Tuning a minibinder against a Bacillus DUF3908 protein

The surface this binder covers is made mostly of loops. One leaves the end of a helix and carries several glutamates around a phenylalanine, and two others are rich in asparagine. They belong to a DUF3908 domain-containing protein from the Bacillus cereus group, and the binder is a helical miniprotein of 86 residues. Nothing here is measured: both the structures and the effects on binding are computed predictions.

Target sequence: MFMTYAQFVESTKKREFEEYHQFLRLQKELEELYDVEKDFVFFYPKNLFNNKELEFIIFLEDGFLIIENAKNGYRYEQFYCELVSKSLVRDDFNNSNQQLKLVFDNGKELMLNSLADSNQNWINEYASAIKELYKIILR

Starting binder sequence: RKLTPEEKEKYKKILELFFELLKEAKGIPEDIKERLRKRAEEFYRAGVENGGESLIFFIKTFAGKYQKYLKEFSKLIEKLEERINQ

The two are predicted to dock like this:
């Protein structure tokens, strides 16, 4: 089952992540800065389930928000931009390996990869999420 | 929410099964196993809803941090899922 923002909050409350204290603080800060229920269109938790640098990508009506680890908290970076192109590539050797490239009018590019952004245990969920994002993300 | 006595007993059995499977796992270093046992016990004592499913989810998130041993964790998770769904 893919991790929505609501499920991320629920799993954090259930202490299903070792980082649940940090995630509680993150979620509190997000709720202070955004109307989460209204503003968050799609939640993509890059590297939540591997040992790479954590990066939450939150898609908004008018662009996207990137959240990364910082020294004593999180760095929030919101981009106001429109989608120019989207391309989806499947790996013929692994049907669950999905790659999505999103290009925006501000020159920013987002690269989503179901395997690289997760692990063997989560590749199918991330592949499904990438496919869903491809369907719903419009200019 | 608080678990019923029946839910607590079911989760206790799942946790005991998990510890047996973890003890038998040979490809995972003992210090990692010990850390996981402690975190799983803390998880149980927190009285979390959906004990078995939440435990599996926790193990999956924990295992992601130890990429070197992910294959062994995947075997363990698969066995646990099979037994819980019986």
């Amino acid at each position: 089952m893919f991790m929505t923002y609501a499920q991320f909050v629920e799993s954090t409350k259930k202490r299903e992540f070792e980082e649940y204290h940090q995630f509680l603080r993150l979620q509190k800060e997000l709720e202070e800065l955004y109307d989460v229920e209204k503003d968050f269109v799609f939640f993509y938790p890059k590297n939540l389930f591997n040992n790479k640098e954590l990066e939450f990508i939150i898609f908004l009506e008018d662009g996207f928000l990137i959240i990364e680890n910082a020294k004593n908290g999180y760095r929030y970076e919101q981009f106001y931009c429109e989608l120019v192109s989207k391309s989806l590539v499947r790996d013929d050797f692994n049907n669950s390996n999905q790659q999505l490239k999103l290009v925006f009018d501000n020159g920013k590019e987002l690269m989503l990869n179901s395997l690289a952004d997760s692990n063997q245990n989560w590749i199918n969920e991330y592949a499904s999420a990438i496919k869903e994002l491809y369907k719903i993300i419009l200019r | 929410r608080k678990l019923t006595p029946e839910e607590k007993e079911k989760y206790k059995k799942i946790l005991e099964l998990f510890f047996e499977l973890l003890k038998e796992a040979k490809g995972i270093p003992e210090d990692i196993k010990e850390r996981l046992r402690k975190r799983a016990e803390e998880f149980y004592r927190a009285g979390v809803e959906n004990g078995g499913e939440s435990l599996i989810f926790f193990i999956k998130t924990f295992a992601g941090k130890y990429q070197k041993y992910l294959k062994e964790f995947s075997k363990l998770i698969e066995k646990l899922e099979e037994r819980i769904n019986q």

Each mutant is built from the reference, meaning the best design so far, and compared with it. The starting binder is the first reference.

Q: What happens when the binder's lysine 60 is changed to alanine?

A: Computed binding goes up. Lys60, in the binder's third helix, only grazes the target's Trp122, and Ala60 makes no lasting contact. No new interaction explains the gain, but it may help to remove a long, charged side chain that has no partner. This mutant becomes the reference.

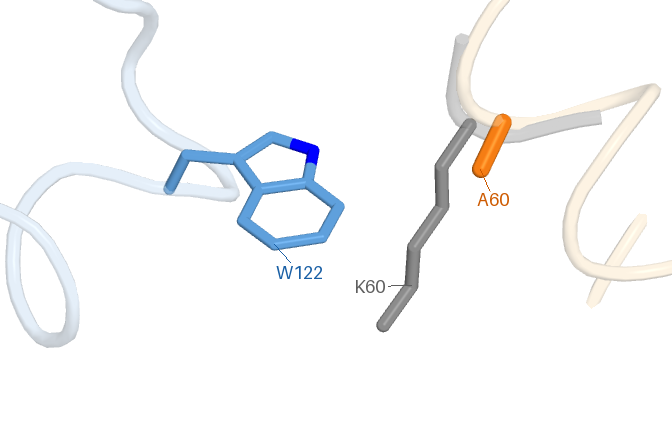
Lysine 60 to alanine near the target's Trp122, with the old side chain in gray, the new one in orange and target residues in blue. These views use one predicted model apiece and draw its polar contacts as dashes; the discussion ignores those that don't recur across predictions.

Q: How does the binder fare with isoleucine 32 to lysine and phenylalanine 57 to arginine?

A: It is a far poorer predicted binder, and the model cannot settle on a bound position. Ile32, in the second helix, has no regular contact with the target. Phe57, in the third, rests against the target's Met3, Glu16, Phe17, Phe49 and Trp122. Losing that aromatic packing looks like the obvious cause, but this pair cannot show which replacement is responsible. The reference stays.

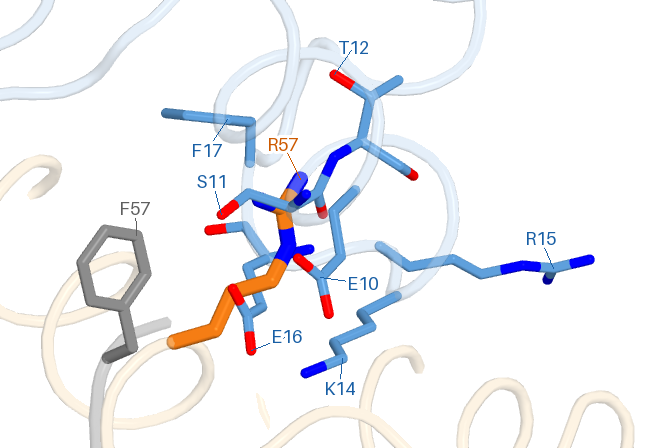
Phenylalanine 57 to arginine, overlaid on the earlier design's pose, with target residues including Lys14, Glu16 and Phe17.

Q: What does isoleucine 32 to lysine do alone?

A: It is predicted to be very harmful, again leaving no reliable pose. Since Ile32 lies away from the target, interface contacts do not explain this. The isoleucine may help hold the binder's helices together, a job that suits a charged lysine poorly. This replacement is enough to account for the previous result, so arginine at 57 remains an open question.

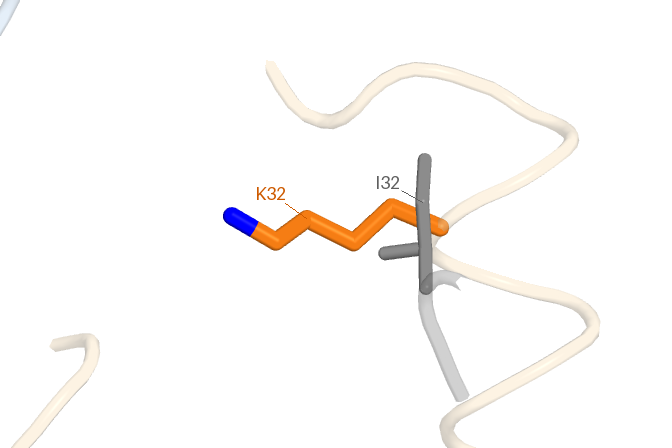
Isoleucine 32 to lysine, with no target residue near enough to draw.

Q: What follows from changing phenylalanine 58 to asparagine?

A: The mutant is much less likely to bind, by the model. In the reference, the binder's Phe58 extends from the third helix to lie against the target's Glu16 and Glu18. Glutamate has a nonpolar stem that a ring can cover, and a small, polar asparagine probably cannot do the same. No dependable complex emerges, and Phe58 is kept.

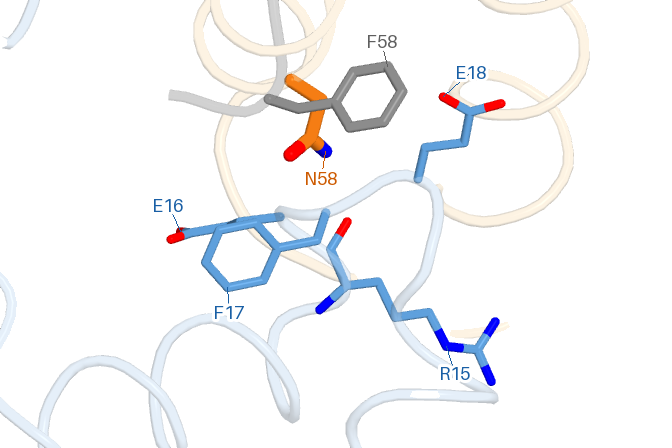
Phenylalanine 58 to asparagine beside the target's Arg15, Glu16, Phe17 and Glu18.

Q: What is the effect of arginine 39 to glutamate?

A: Computed binding drops steeply. Arg39, on the binder's second helix, leans on the target's Glu18 and forms a salt bridge with it. Glutamate would put one negative charge beside another, and that repulsion plausibly explains why the mutant has no clear placement. The reference is unchanged.

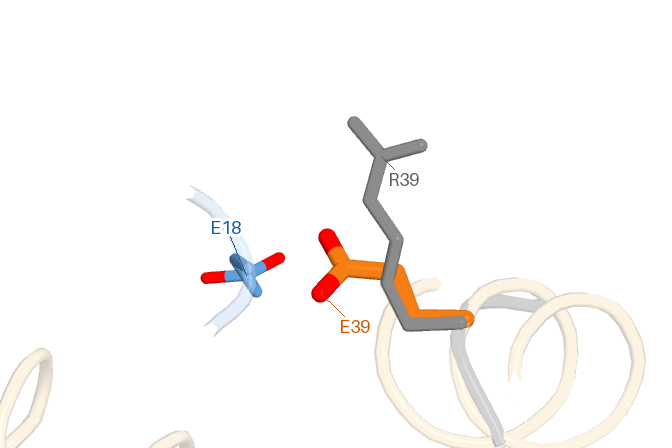
Arginine 39 to glutamate, overlaid on the earlier design's pose, with the target's Glu18.

Q: How does the model respond to glycine 64 to proline?

A: The replacement is expected to reduce affinity greatly, and the pose becomes uncertain. The binder's Gly64, late in the third helix, just brushes the target's Phe49, Asn50, Asn51 and Asn119. Proline adds bulk at this close approach and lacks the backbone hydrogen that a helix needs, so crowding or distortion could be at work. Glycine stays.

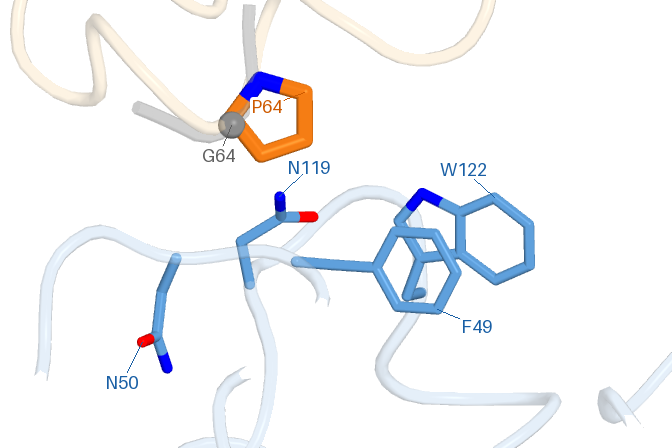
Glycine 64 to proline, overlaid on the earlier design's pose, with the target's Phe49, Asn50, Asn119 and Trp122.

Q: And if glutamine 67 is changed to lysine?

A: The result is a much poorer predicted binder, with no trustworthy pose. Gln67 sits in the loop after the binder's third helix, lightly touching the target's Asn50, Asn51, Ser118 and Asn119. Such faint contacts do not readily explain so large a loss, though a neutral amide may suit these polar loops better than a charge does. Gln67 is retained.

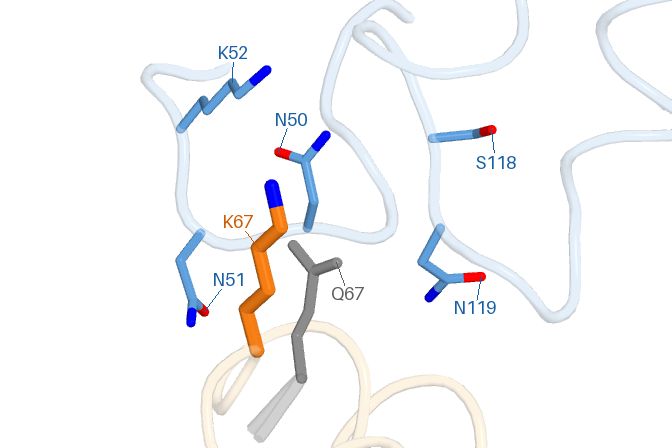
Glutamine 67 to lysine near the target's Asn50, Asn51, Lys52, Ser118 and Asn119.

Q: What about glycine 64 to lysine?

A: This is predicted to be strongly harmful. The light contacts of Gly64 around the target's Phe49 and Asn119 give way to an unresolved complex, and the mutant is dropped. Lysine is comfortable in helices, so its sharing proline's outcome suggests that the common problem is lack of room.

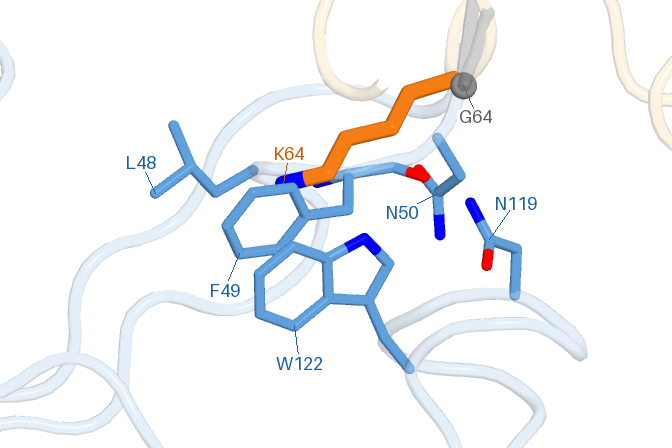
Glycine 64 to lysine, overlaid on the earlier design's pose, with target residues including Phe49, Asn50 and Asn119.

Q: What comes of changing serine 54 to asparagine?

A: By the model, binding becomes far less likely. The binder's Ser54, early in the third helix, sits against the target's Glu16 and hydrogen-bonds to it. Asparagine can also donate a hydrogen bond, but it is larger and holds its donor farther out. The mutant cannot be placed with confidence, which suggests that the short hydroxyl fits this spot closely. Serine remains.

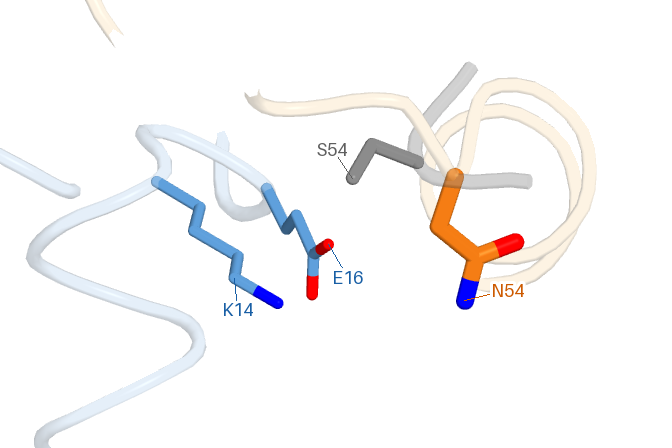
Serine 54 to asparagine beside the target's Lys14 and Glu16.

Q: How do valine 48 to glutamine and glycine 64 to leucine work out together?

A: Computed binding falls sharply, and no firm pose is found. Val48, in the loop before the binder's third helix, nestles against the target's Lys14 and Arg15, and glutamine makes that spot polar. Leucine fills the space where Gly64 skims the target's loops. Crowding at 64 would fit the proline and lysine results, but neither replacement is tested alone. Both are discarded.

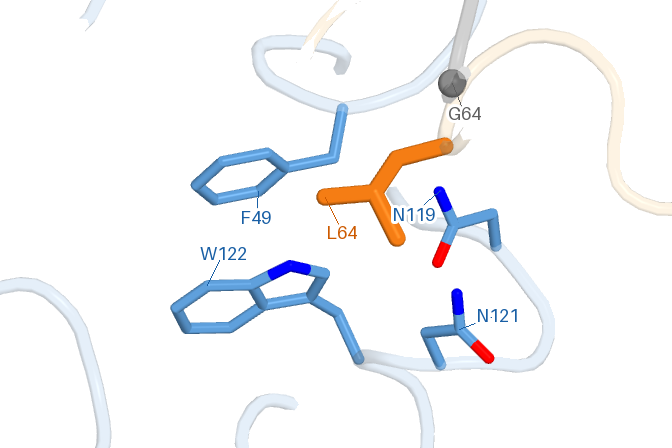
Glycine 64 to leucine near the target's Phe49, Asn119, Asn121 and Trp122.

Q: What happens with phenylalanine 43 to tyrosine and phenylalanine 57 to leucine?

A: The pair is expected to reduce affinity severely. Phe43, on the binder's second helix, lies against the target's Arg15, and tyrosine adds a hydroxyl that may not fit. Leucine keeps position 57 nonpolar but offers less surface to the patch around the target's Phe17, Phe49 and Trp122. With no credible pose and two changes at once, the cause cannot be assigned. The reference holds.

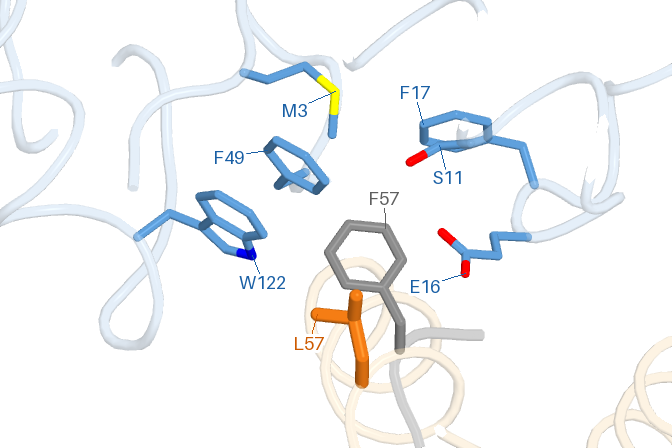
Phenylalanine 57 to leucine among the target's Met3, Ser11, Glu16, Phe17, Phe49 and Trp122.

Q: What is the result of phenylalanine 57 to arginine with threonine 61 to asparagine?

A: This mutant is a better predicted binder. Arg57 gives up most of the phenylalanine's packing but stays against the target's Glu16 and forms a salt bridge with it, despite the like charge of the target's Lys14 nearby. One helical turn along, Asn61 does what Thr61 does, hydrogen-bonding to the backbone of Glu16 and resting on Phe17 and Phe49. The binder's Leu70 also gains contact with the target's Gln120. The salt bridge is an appealing explanation, but the credit belongs to the pair, and both replacements enter the reference.

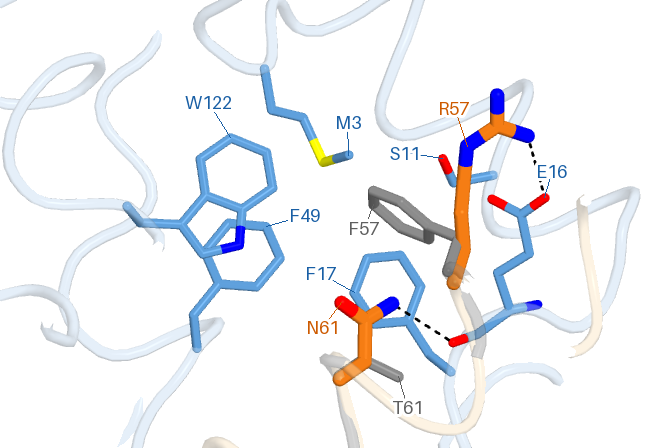
Phenylalanine 57 to arginine and threonine 61 to asparagine, with target residues including Glu16, Phe17, Phe49 and Trp122.

Q: What if phenylalanine 43 goes to glutamine while arginine 57 goes back to phenylalanine?

A: Computed binding goes down a long way. Where Phe43 presses on the target's Arg15, Gln43 only skims Lys14 and Arg15. The restored Phe57 touches Glu16, but it cannot form the salt bridge and does not recover its earlier aromatic contacts. Either loss could matter, and the reference keeps Phe43 and Arg57.

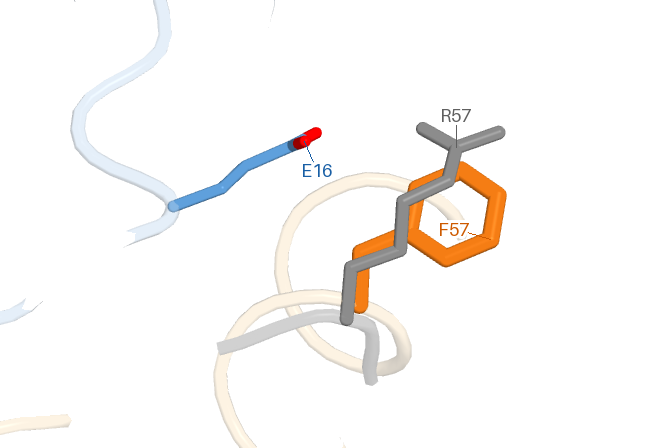
Arginine 57 to phenylalanine beside the target's Glu16.

Q: How does the binder respond to alanine 60 to lysine?

A: The replacement is predicted to be harmful. Neither side chain keeps a contact with the target, so the effect is probably indirect, perhaps through alanine's strong preference for helices. It agrees with the first mutant: alanine is favored over lysine in both backgrounds, and it stays.

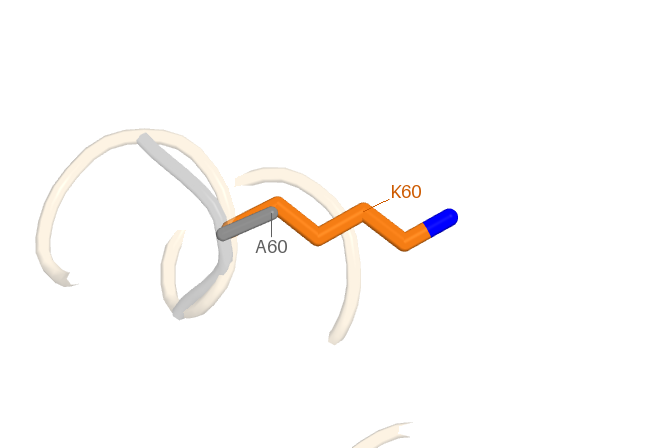
Alanine 60 to lysine, with no target residue within drawing range.

Q: What does arginine 39 to lysine do?

A: It is expected to enhance affinity, and the mutant becomes the reference. Lys39 only just reaches the target's Glu18, without the arginine's packing or salt bridge, and the binder's Leu70 loses its contact with Gln120. The contacts therefore do not explain the gain. Taken with the glutamate mutant, this suggests that the sign of the charge at 39 matters more than a direct salt bridge.

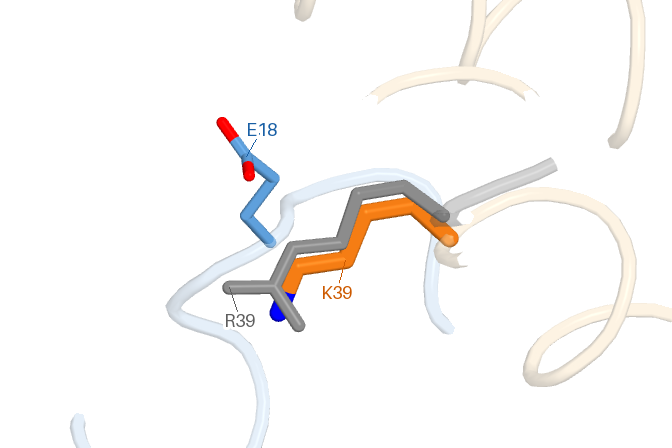
Arginine 39 to lysine near the target's Glu18.

Q: What follows from alanine 60 to lysine together with leucine 70 to phenylalanine?

A: The mutant is far less likely to bind, by the model. Lys60 grazes the target's Asn121. In the binder's fourth helix, Leu70 lies against the target's Asn119 and Asn121, whereas Phe70 shifts to Gln120 and Asn121, and the hydrogen bond from the binder's Ser74 to Asn121 disappears. The larger ring may disturb this edge of the interface, but lysine at 60 is already unfavorable alone, so the blame cannot be divided. Neither replacement is kept.

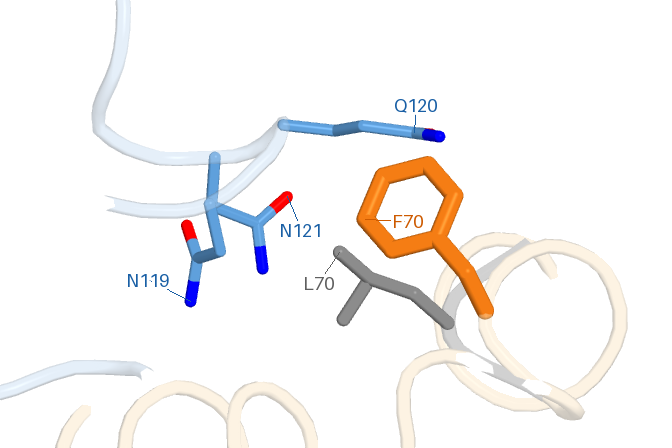
Leucine 70 to phenylalanine beside the target's Asn119, Gln120 and Asn121.

The best design overall carries arginine 39 to lysine, phenylalanine 57 to arginine, lysine 60 to alanine and threonine 61 to asparagine. It is a far better predicted binder than the start, and its interface is modelled with confidence.

Final binder sequence: RKLTPEEKEKYKKILELFFELLKEAKGIPEDIKERLRKKAEEFYRAGVENGGESLIRFIANFAGKYQKYLKEFSKLIEKLEERINQ

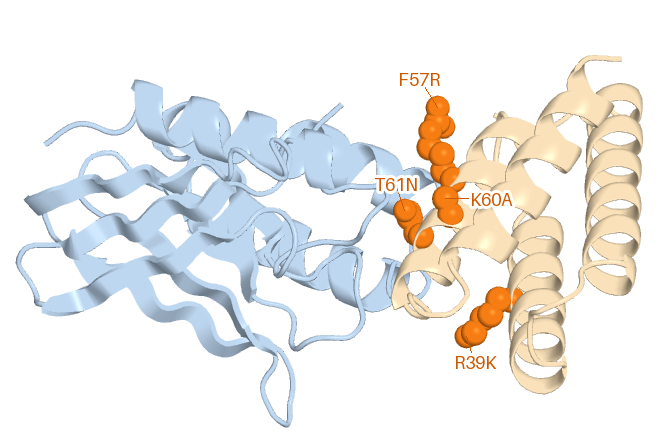
The whole final complex, with the target in pale blue, the binder in pale orange and the side chains that differ from the start as orange spheres.

The predictions favor a binder that meets the target's glutamates with positive charges and hydrogen-bond donors. The target's Glu16 is central, held by the binder's short Ser54, positive Arg57 and, through its backbone, Asn61, with the last two favored as a pair. The binder's Arg35 pairs with the target's Glu18 and Lys65 with Glu19, though neither position is varied here. Position 39 favors a positive side chain, with lysine ahead of arginine.

Nonpolar packing surrounds these charges. The binder's Phe58 covers the target's Glu16 to Glu18, Phe62 lies on Glu18, and Phe43, Ala46 and Val48 meet Arg15. At the other edge, the binder's Leu70 and Ser74 engage the target's loop around Asn121. Of these positions, only 58 is tested alone, and it favors the aromatic ring.

The predictions also favor keeping the binder's Ile32, Ala60, Gly64 and Gln67, although they touch the target little or not at all. They argue against a negative charge at 39, asparagine at 54 or 58, added bulk at 64, and lysine at 32, 60 or 67.